Shaping a nanobody to the surface of a UPF0102 protein

A surface that mixes oily side chains with charged ones poses a chemical problem: a binder must cover the former without stranding the latter away from water. The target here, UPF0102 protein TR69_WS6001001271 from Candidatus Dojkabacteria, presented such a surface across its strands and loops. All structures and effects on binding described here were computed, not measured.

Target sequence: MGVTSRTKGNRAEHAAAGYLRSRGFEIVGRNYTIRGGEIDIIARDGEQVVFFEVKSSSGAMSAVEMVSERKRAVLIRTCRYWLQKHNASDADWRIDFVGVEMQKGRIERLVHLENAIF

Starting nanobody: QVQLVETGGGLVQPGGSLRLSCTASGFTDDHYYGTWYRQAPGKQRELVAVINVANGVTNYTDSVRGRFTISRDNTKNMVYLQMNSLKPEDTAVYYCNVEGSSSWGQGTQVTVSS

A model of the two together, with the target as the first chain:
């Protein structure tokens, strides 16, 4: 029996959210979507707004290898849009990366890289 | 807990080179991500380079791509950052880290000026 890619993505994002809460982040949004962009997880770390890009992979594949310049620009624009709409344009903010390495449907390793998407 | 010690910083002229070293102790997992970050005055600490020590895959921020090389020596628990063609905008305190750890070392100062 196979697991769909949407189901695997949901498991990885759920694991990331749980990890982030255990580290003291206050999650304030998930799966924020506008035309042309989306943000997987939005949280606060004290006064700072932190946007998270969550990626999952299987086996030995590196979760960090797939960041592209075009995707980065879109992500940054989407984050700035969120800040504007939530009256937080003056807030300190950053984008973090969370990689979730999965094997046989289980979380093998979770990698959190701060400020990893410029 | 993981302990991180950065060395190799210094003062260098534009166009020069430096090699930074990172010793990670208290870490026993053979599968991890080694990272280098930097923090310039008044700015947030930002990722510079990352290596997956299990498969050797690397990535870099655009501003250093082609000039910096991250590498590792698992027999010595060392991660390195070779910095070539240094520019004044590379001036910062450089930090290594592993797997998104919240523990940071003291860092090593790199200053590039005429």
């Amino acid at each position: 029996m196979g697991v769909t890619s949407r189901t695997k993505g949901n498991r990885a994002e759920h694991a990331a959210a749980g990890y982030l809460r255990s580290r003291g982040f206050e999650i304030v949004g998930r799966n924020y979507t506008i035309r042309g962009g989306e943000i997987d997880i939005i949280a606060r770390d004290g006064e700072q707004v932190v946007f998270f890009e969550v990626k999952s992979s299987s086996g030995a594949m590196s979760a960090v290898e797939m960041v592209s310049e075009r995707k980065r620009a879109v992500l940054i624009r989407t984050c700035r849009y969120w800040l504007q709409k939530h009256n937080a344009s003056d807030a300190d903010w950053r984008i973090d990366f969370v990689g979730v390495e999965m094997q046989k449907g289980r979380i093998e390793r979770l990698v959190h890289l701060e400020n990893a998407i410029f | 807990q993981v302990q991180l010690v950065e060395t190799g910083g210094g003062l260098v002229q534009p166009g020069g080179s430096l090699r930074l070293s990172c010793t990670a102790s208290g870490f026993t997992d053979d599968h991890y991500y080694g990272t280098w970050y930097r923090q310039a005055p008044g700015k947030q600490r930002e990722l510079v380079a990352v290596i997956n020590v299990a498969n050797g895959v690397t990535n870099y921020t655009d501003s250093v791509r082609g000039r910096f090389t991250i590498s590792r020596d698992n027999t010595k628990n060392m991660v390195y950052l070779q910095m070539n063609s240094l520019k004044p905008e590379d001036t910062a305190v450089y930090y290594c880290n592993v797997e998104g750890s919240s523990s940071w070392g003291q860092g090593t100062q790199v200053t590039v000026s005429s």

Residues are numbered sequentially along each chain, not by an antibody scheme. At the start, the binder's Tyr33 in CDR1 lay against target Val64 and Val111 and hydrogen-bonded to target Glu101. Binder framework residues covered the target's Ala116 and Phe118, and binder Asp62 formed a salt bridge with target Arg72. Each step altered the reference, the best binder so far.

The first step changed tyrosine 33 to arginine and, in CDR2, valine 57 to glycine, and predicted binding was much weaker. Neither new residue could be placed with confidence. Losing the tyrosine ring was a plausible cause, since binder Val57 had made no steady contact, but the two effects could not be separated.

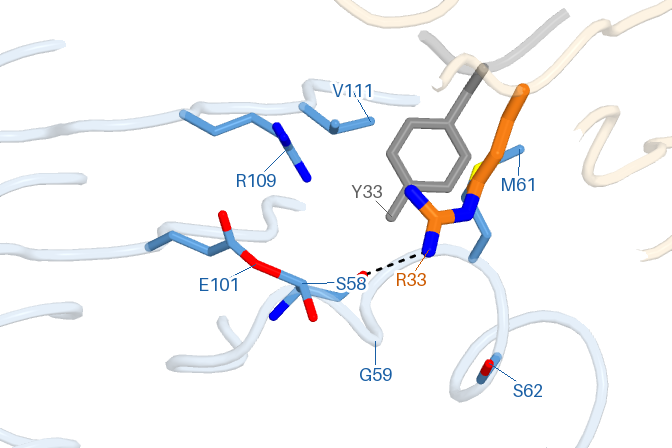
Tyrosine 33 to arginine near target Glu101 and Val111, with the old side chain gray, the new one orange and target residues blue. Only one of the repeated predictions is pictured each time, with dashes for its possible hydrogen bonds; the text counts only contacts that most of the models share.

Changing histidine 31 to glutamine in CDR1 left the ranking about the same. Both side chains only grazed target Arg109, so little seemed to depend on the choice, and the reference stayed.

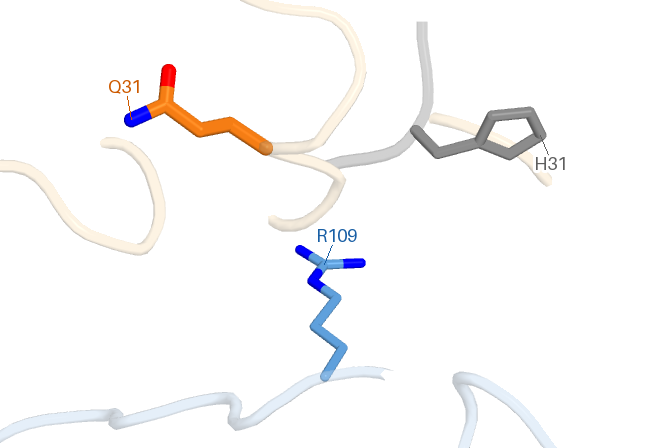
Histidine 31 to glutamine beside target Arg109, with the old binder laid onto the new pose.

In CDR3, glutamate 99 to alanine was predicted to stabilize the complex. Glutamate had brushed target Val111 and His112; alanine did likewise and also touched Leu113, while binder Asn59 gained packing on target Met66. Removing a charge from beside nonpolar side chains probably helped. This design became the reference.

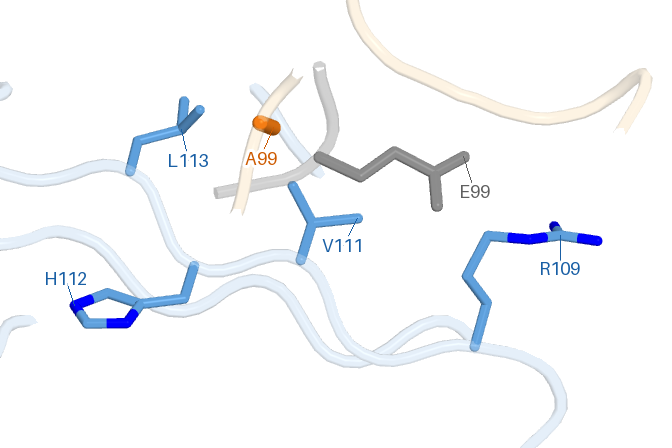
Glutamate 99 to alanine near target Val111, His112 and Leu113.

With valine 50 to serine in CDR2, the design ranked far lower. Valine had lightly touched target Val64, Met66 and Leu113, whereas serine held no steady contact, and the bond from binder Tyr33 to target Glu101 disappeared. A small polar group apparently suited this greasy patch poorly.

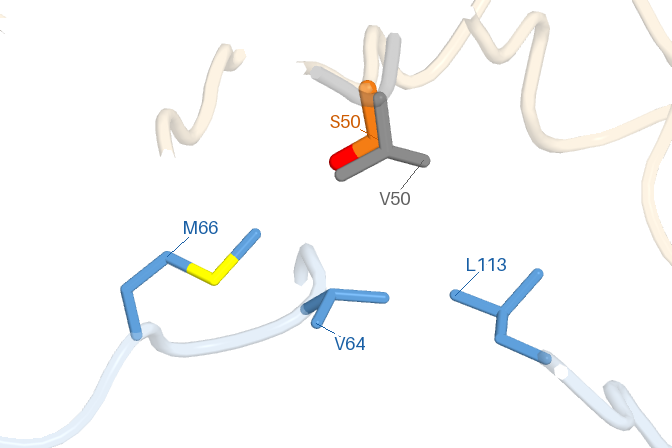
Valine 50 to serine near target Val64, Met66 and Leu113.

Alanine 99 to isoleucine weakened predicted binding. The larger side chain packed against target Val111 and Leu113, which alanine had only skimmed, so the contacts did not explain the loss. With alanine also ahead of glutamate, this position seemed to favor a small residue.

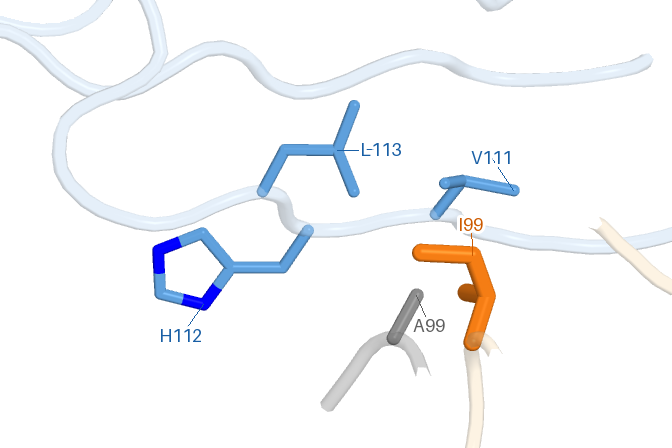
Alanine 99 to isoleucine beside target Val111, His112 and Leu113.

Asparagine 59 to tyrosine in CDR2 strengthened predicted binding. Both residues rested on target Met66, so no new partner accounted for the gain, though an aromatic ring generally complements methionine's polarizable sulfur better than a small amide does. Tyr59 joined Ala99 in the reference.

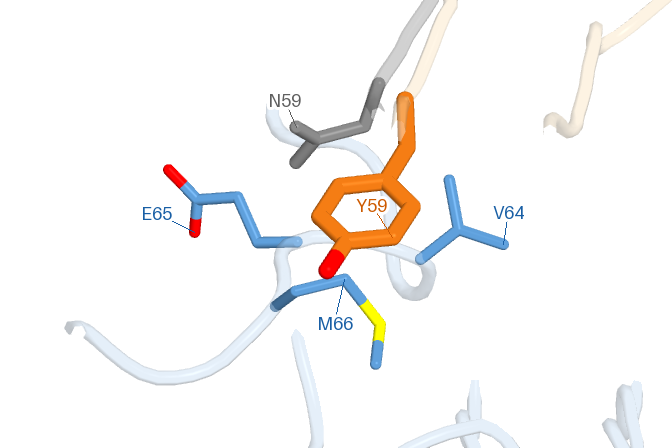
Asparagine 59 to tyrosine near target Val64, Glu65 and Met66.

After asparagine 52 to glutamine, also in CDR2, the design ranked lower. Asparagine had just reached target Glu101, and the longer amide added only glancing contacts with target Ala60 and Met61. These offered no clear reason for the drop.

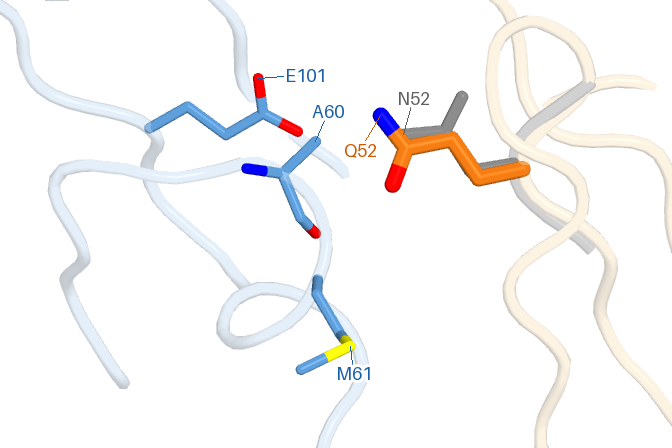
Asparagine 52 to glutamine near target Ala60, Met61 and Glu101.

Tyrosine 33 to tryptophan, paired with glycine 100 to proline in CDR3, was predicted to destabilize the complex greatly. Tryptophan kept target Val111 but lost Val64 and the bond to Glu101. Proline, which has no backbone NH, gave up glycine's backbone hydrogen bond to target Arg23 and found no steady partner. Either substitution could have contributed.

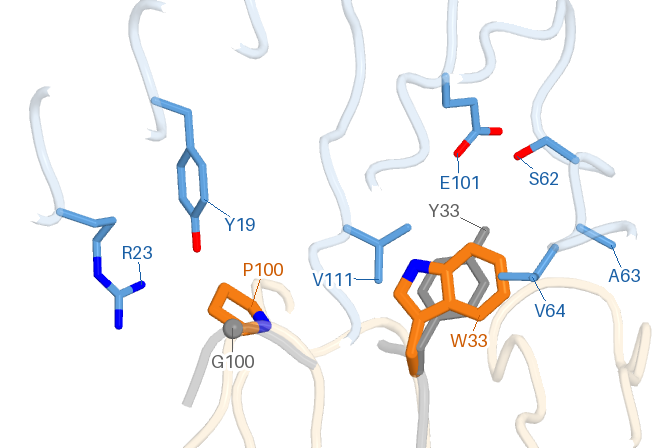
Tyrosine 33 to tryptophan and glycine 100 to proline, with target Tyr19, Arg23, Val64, Glu101 and Val111.

Combining tyrosine 33 to tryptophan with valine 57 to alanine gave weaker predicted binding. Tryptophan spread over target Met61, Val64, Phe97, Val111 and Leu113, while alanine, unlike valine, brushed target Ser62 and Ala63. The bond to target Glu101 was again missing, which suggested that broader packing could not replace the tyrosine hydroxyl.

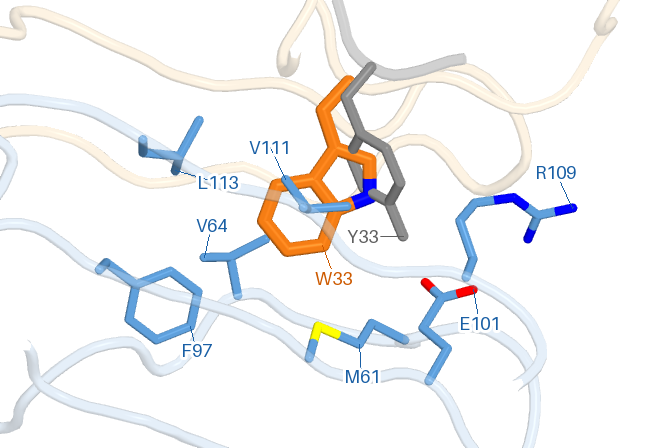
Tyrosine 33 to tryptophan among target Met61, Val64, Phe97, Glu101, Val111 and Leu113.

Histidine 31 to glutamine together with tyrosine 33 to serine ranked far lower. Histidine had by now been packing and hydrogen-bonding with target Arg109, and glutamine kept only a backbone bond. Serine lost all of tyrosine's contacts. As the glutamine alone had earlier been neutral, serine was the likelier cause: its hydroxyl came without the ring's reach or bulk.

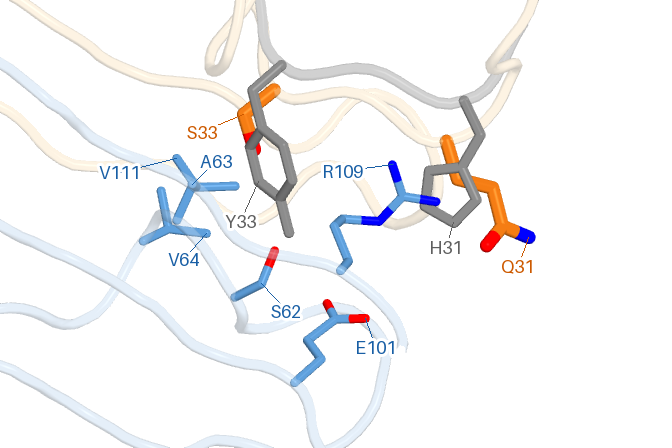
Tyrosine 33 to serine and histidine 31 to glutamine, with target Val64, Glu101, Arg109 and Val111.

Glycine 34 to methionine in CDR1, with glycine 100 to proline, made predicted binding much stronger. Position 34 had no steady target contact before or after. Proline traded the backbone bond to target Arg23 for packing on Tyr19, Leu110 and His112. Binder Tyr32 also gained a hydrogen bond to target Arg109, and binder Ser101 one to target Glu114. Proline may have stiffened CDR3 while methionine supported the nanobody's fold, but neither was tested alone. Both entered the reference.

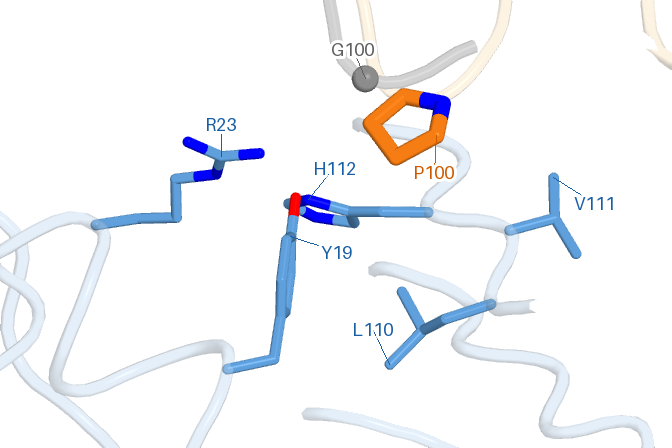
Glycine 100 to proline near target Tyr19, Arg23, Leu110 and His112.

Tyrosine 33 to tryptophan plus proline 100 to alanine sharply weakened predicted binding. Tryptophan lay on target Met61 and Val111 without bonding to Glu101, and alanine kept none of proline's packing. Binder Leu47 and Val50 also left target Leu113, and binder Ser101 lost its bond, so the disturbance seemed to spread well beyond the two sites.

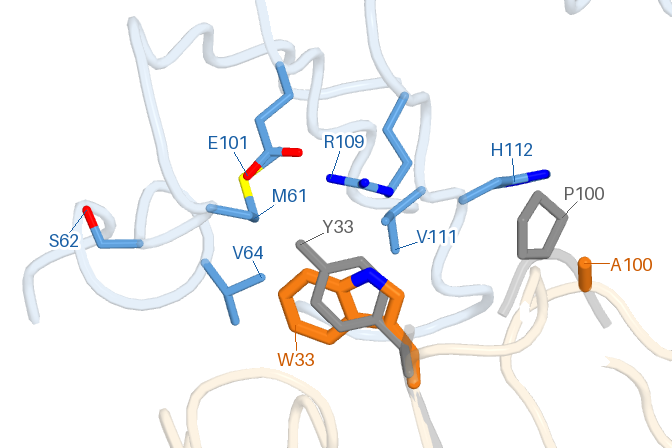
Tyrosine 33 to tryptophan and proline 100 to alanine, with target Met61, Glu101, Val111 and His112.

Valine 50 to leucine was predicted to be strongly destabilizing. Valine had been seated on target Leu113, but leucine only grazed it and Val64, and binder Tyr32 and Tyr33 lost their hydrogen bonds. Given the serine result, this spot appeared to need valine's compact shape as well as its nonpolar character.

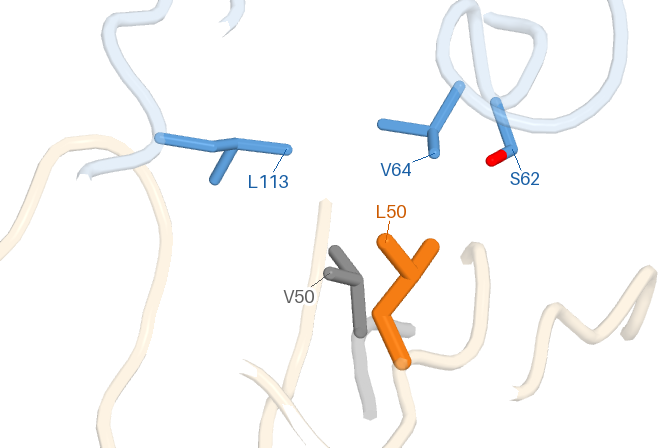
Valine 50 to leucine near target Ser62, Val64 and Leu113.

The design carrying asparagine 52 to tyrosine and proline 100 to glutamate ranked lower. Where asparagine had skimmed target Ser62, tyrosine packed on Ala60 and Arg109 and bonded to the latter. Glutamate kept target Tyr19 and His112, exchanged Leu110 for Val111, and hydrogen-bonded to Arg23 and His112. However, binder Tyr32 lost target Arg109 and binder Tyr33 its bond to target Glu101, so the new contacts may have displaced more useful ones.

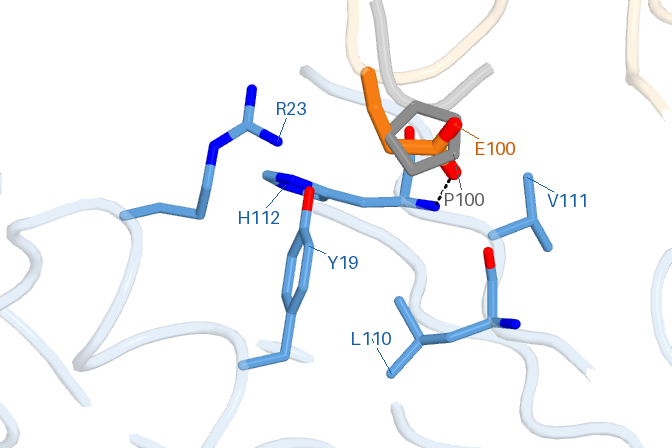
Proline 100 to glutamate among target Tyr19, Arg23, Leu110, Val111 and His112.

Predicted binding fell steeply with serine 101 to lysine in CDR3. A salt bridge replaced serine's hydrogen bond to target Glu114, but binder Tyr37 stopped packing on that glutamate, binder Pro100 left target Tyr19, and binder Tyr32 lost its bond to target Arg109. The long side chain probably unsettled its neighbors by more than the charge pair repaid.

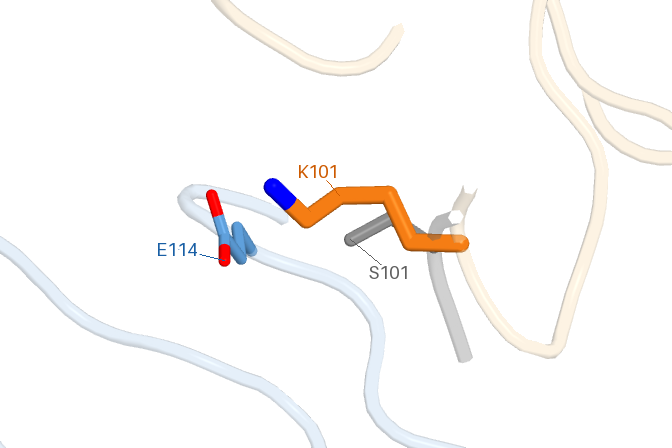
Serine 101 to lysine beside target Glu114.

Valine 57 to alanine, on its own, left predicted binding essentially unchanged. Valine had come to rest on target Val64, whereas alanine merely brushed Ser62, so that packing seemed dispensable. This also pointed to tryptophan as the cause of the earlier loss when the two were paired. The reference kept valine.

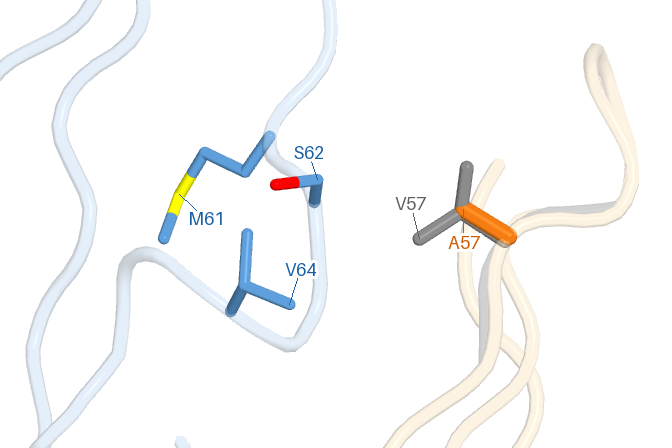
Valine 57 to alanine near target Met61, Ser62 and Val64.

Proline 100 to aspartate with serine 101 to threonine ranked far below the reference. Aspartate packed on target Val111 and His112 and bonded to the His112 backbone, but gave up Tyr19 and Leu110. Threonine lost serine's bond to target Glu114. A charge in a largely nonpolar niche and an added methyl group were both plausible liabilities.

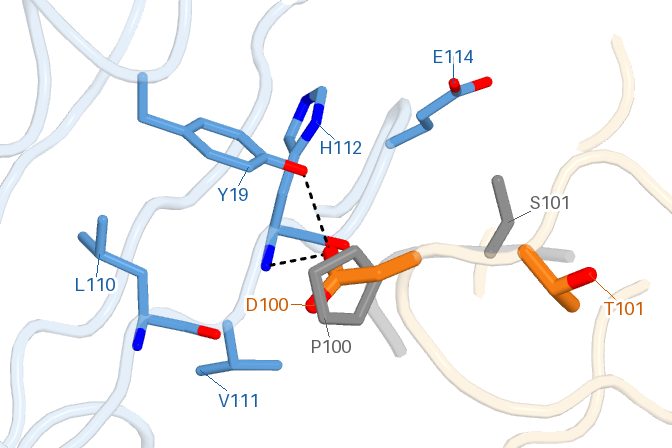
Proline 100 to aspartate and serine 101 to threonine, with target Tyr19, Leu110, His112 and Glu114.

Tyrosine 33 to methionine and proline 100 to threonine together gave much weaker predicted binding. Methionine lay on target Met61 and Val111 but had no hydroxyl for Glu101. Threonine retained packing on target Tyr19 and His112 and bonded to the backbone of Leu110 and His112, while binder Leu47 and Val50 slipped off target Leu113. Extra hydrogen bonds again did not appear to offset losses elsewhere.

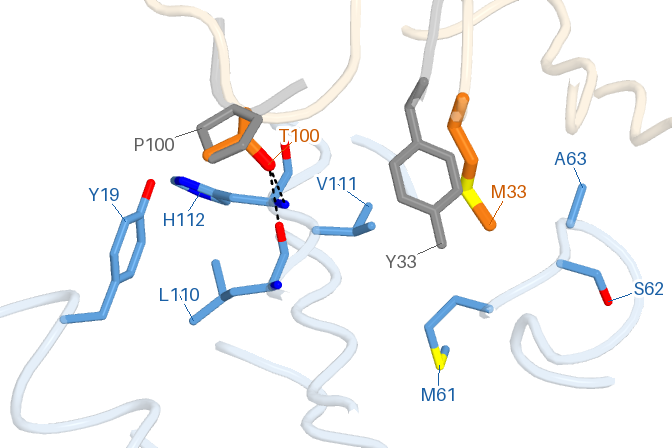
Proline 100 to threonine and tyrosine 33 to methionine, with target Tyr19, Met61, Leu110, Val111 and His112.

The best design overall carried Met34, Tyr59, Ala99 and Pro100. It ranked far above the start, and its interface was predicted with confidence.

Final nanobody: QVQLVETGGGLVQPGGSLRLSCTASGFTDDHYYMTWYRQAPGKQRELVAVINVANGVTYYTDSVRGRFTISRDNTKNMVYLQMNSLKPEDTAVYYCNVAPSSSWGQGTQVTVSS

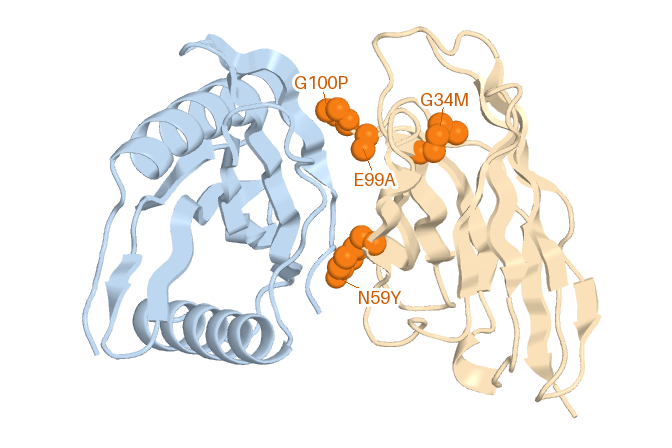
The final complex, with the target pale blue, the binder pale orange and side chains that differ from the start as orange spheres.

For this target, the predictions favored binder Tyr33, with its ring on target Val64 and Val111 and its hydroxyl at Glu101; a compact Val50 against target Leu113; an aromatic residue at 59 on target Met66; and a small, uncharged one at 99. They favored Pro100, introduced alongside Met34, against target Tyr19, Leu110 and His112, followed by a small Ser101 bonding to target Glu114. Binder Tyr32 on target Arg109 and the framework contacts with target Arg72 and Asn115 to Phe118 completed the interface, though those binder residues were never varied. Binder positions 31 and 57 each tolerated a substitution. The predictions argued against replacing Tyr33, resizing Val50, enlarging positions 52, 99 or 101, and adding a contact or charge pair at the expense of the surrounding packing and hydrogen bonds.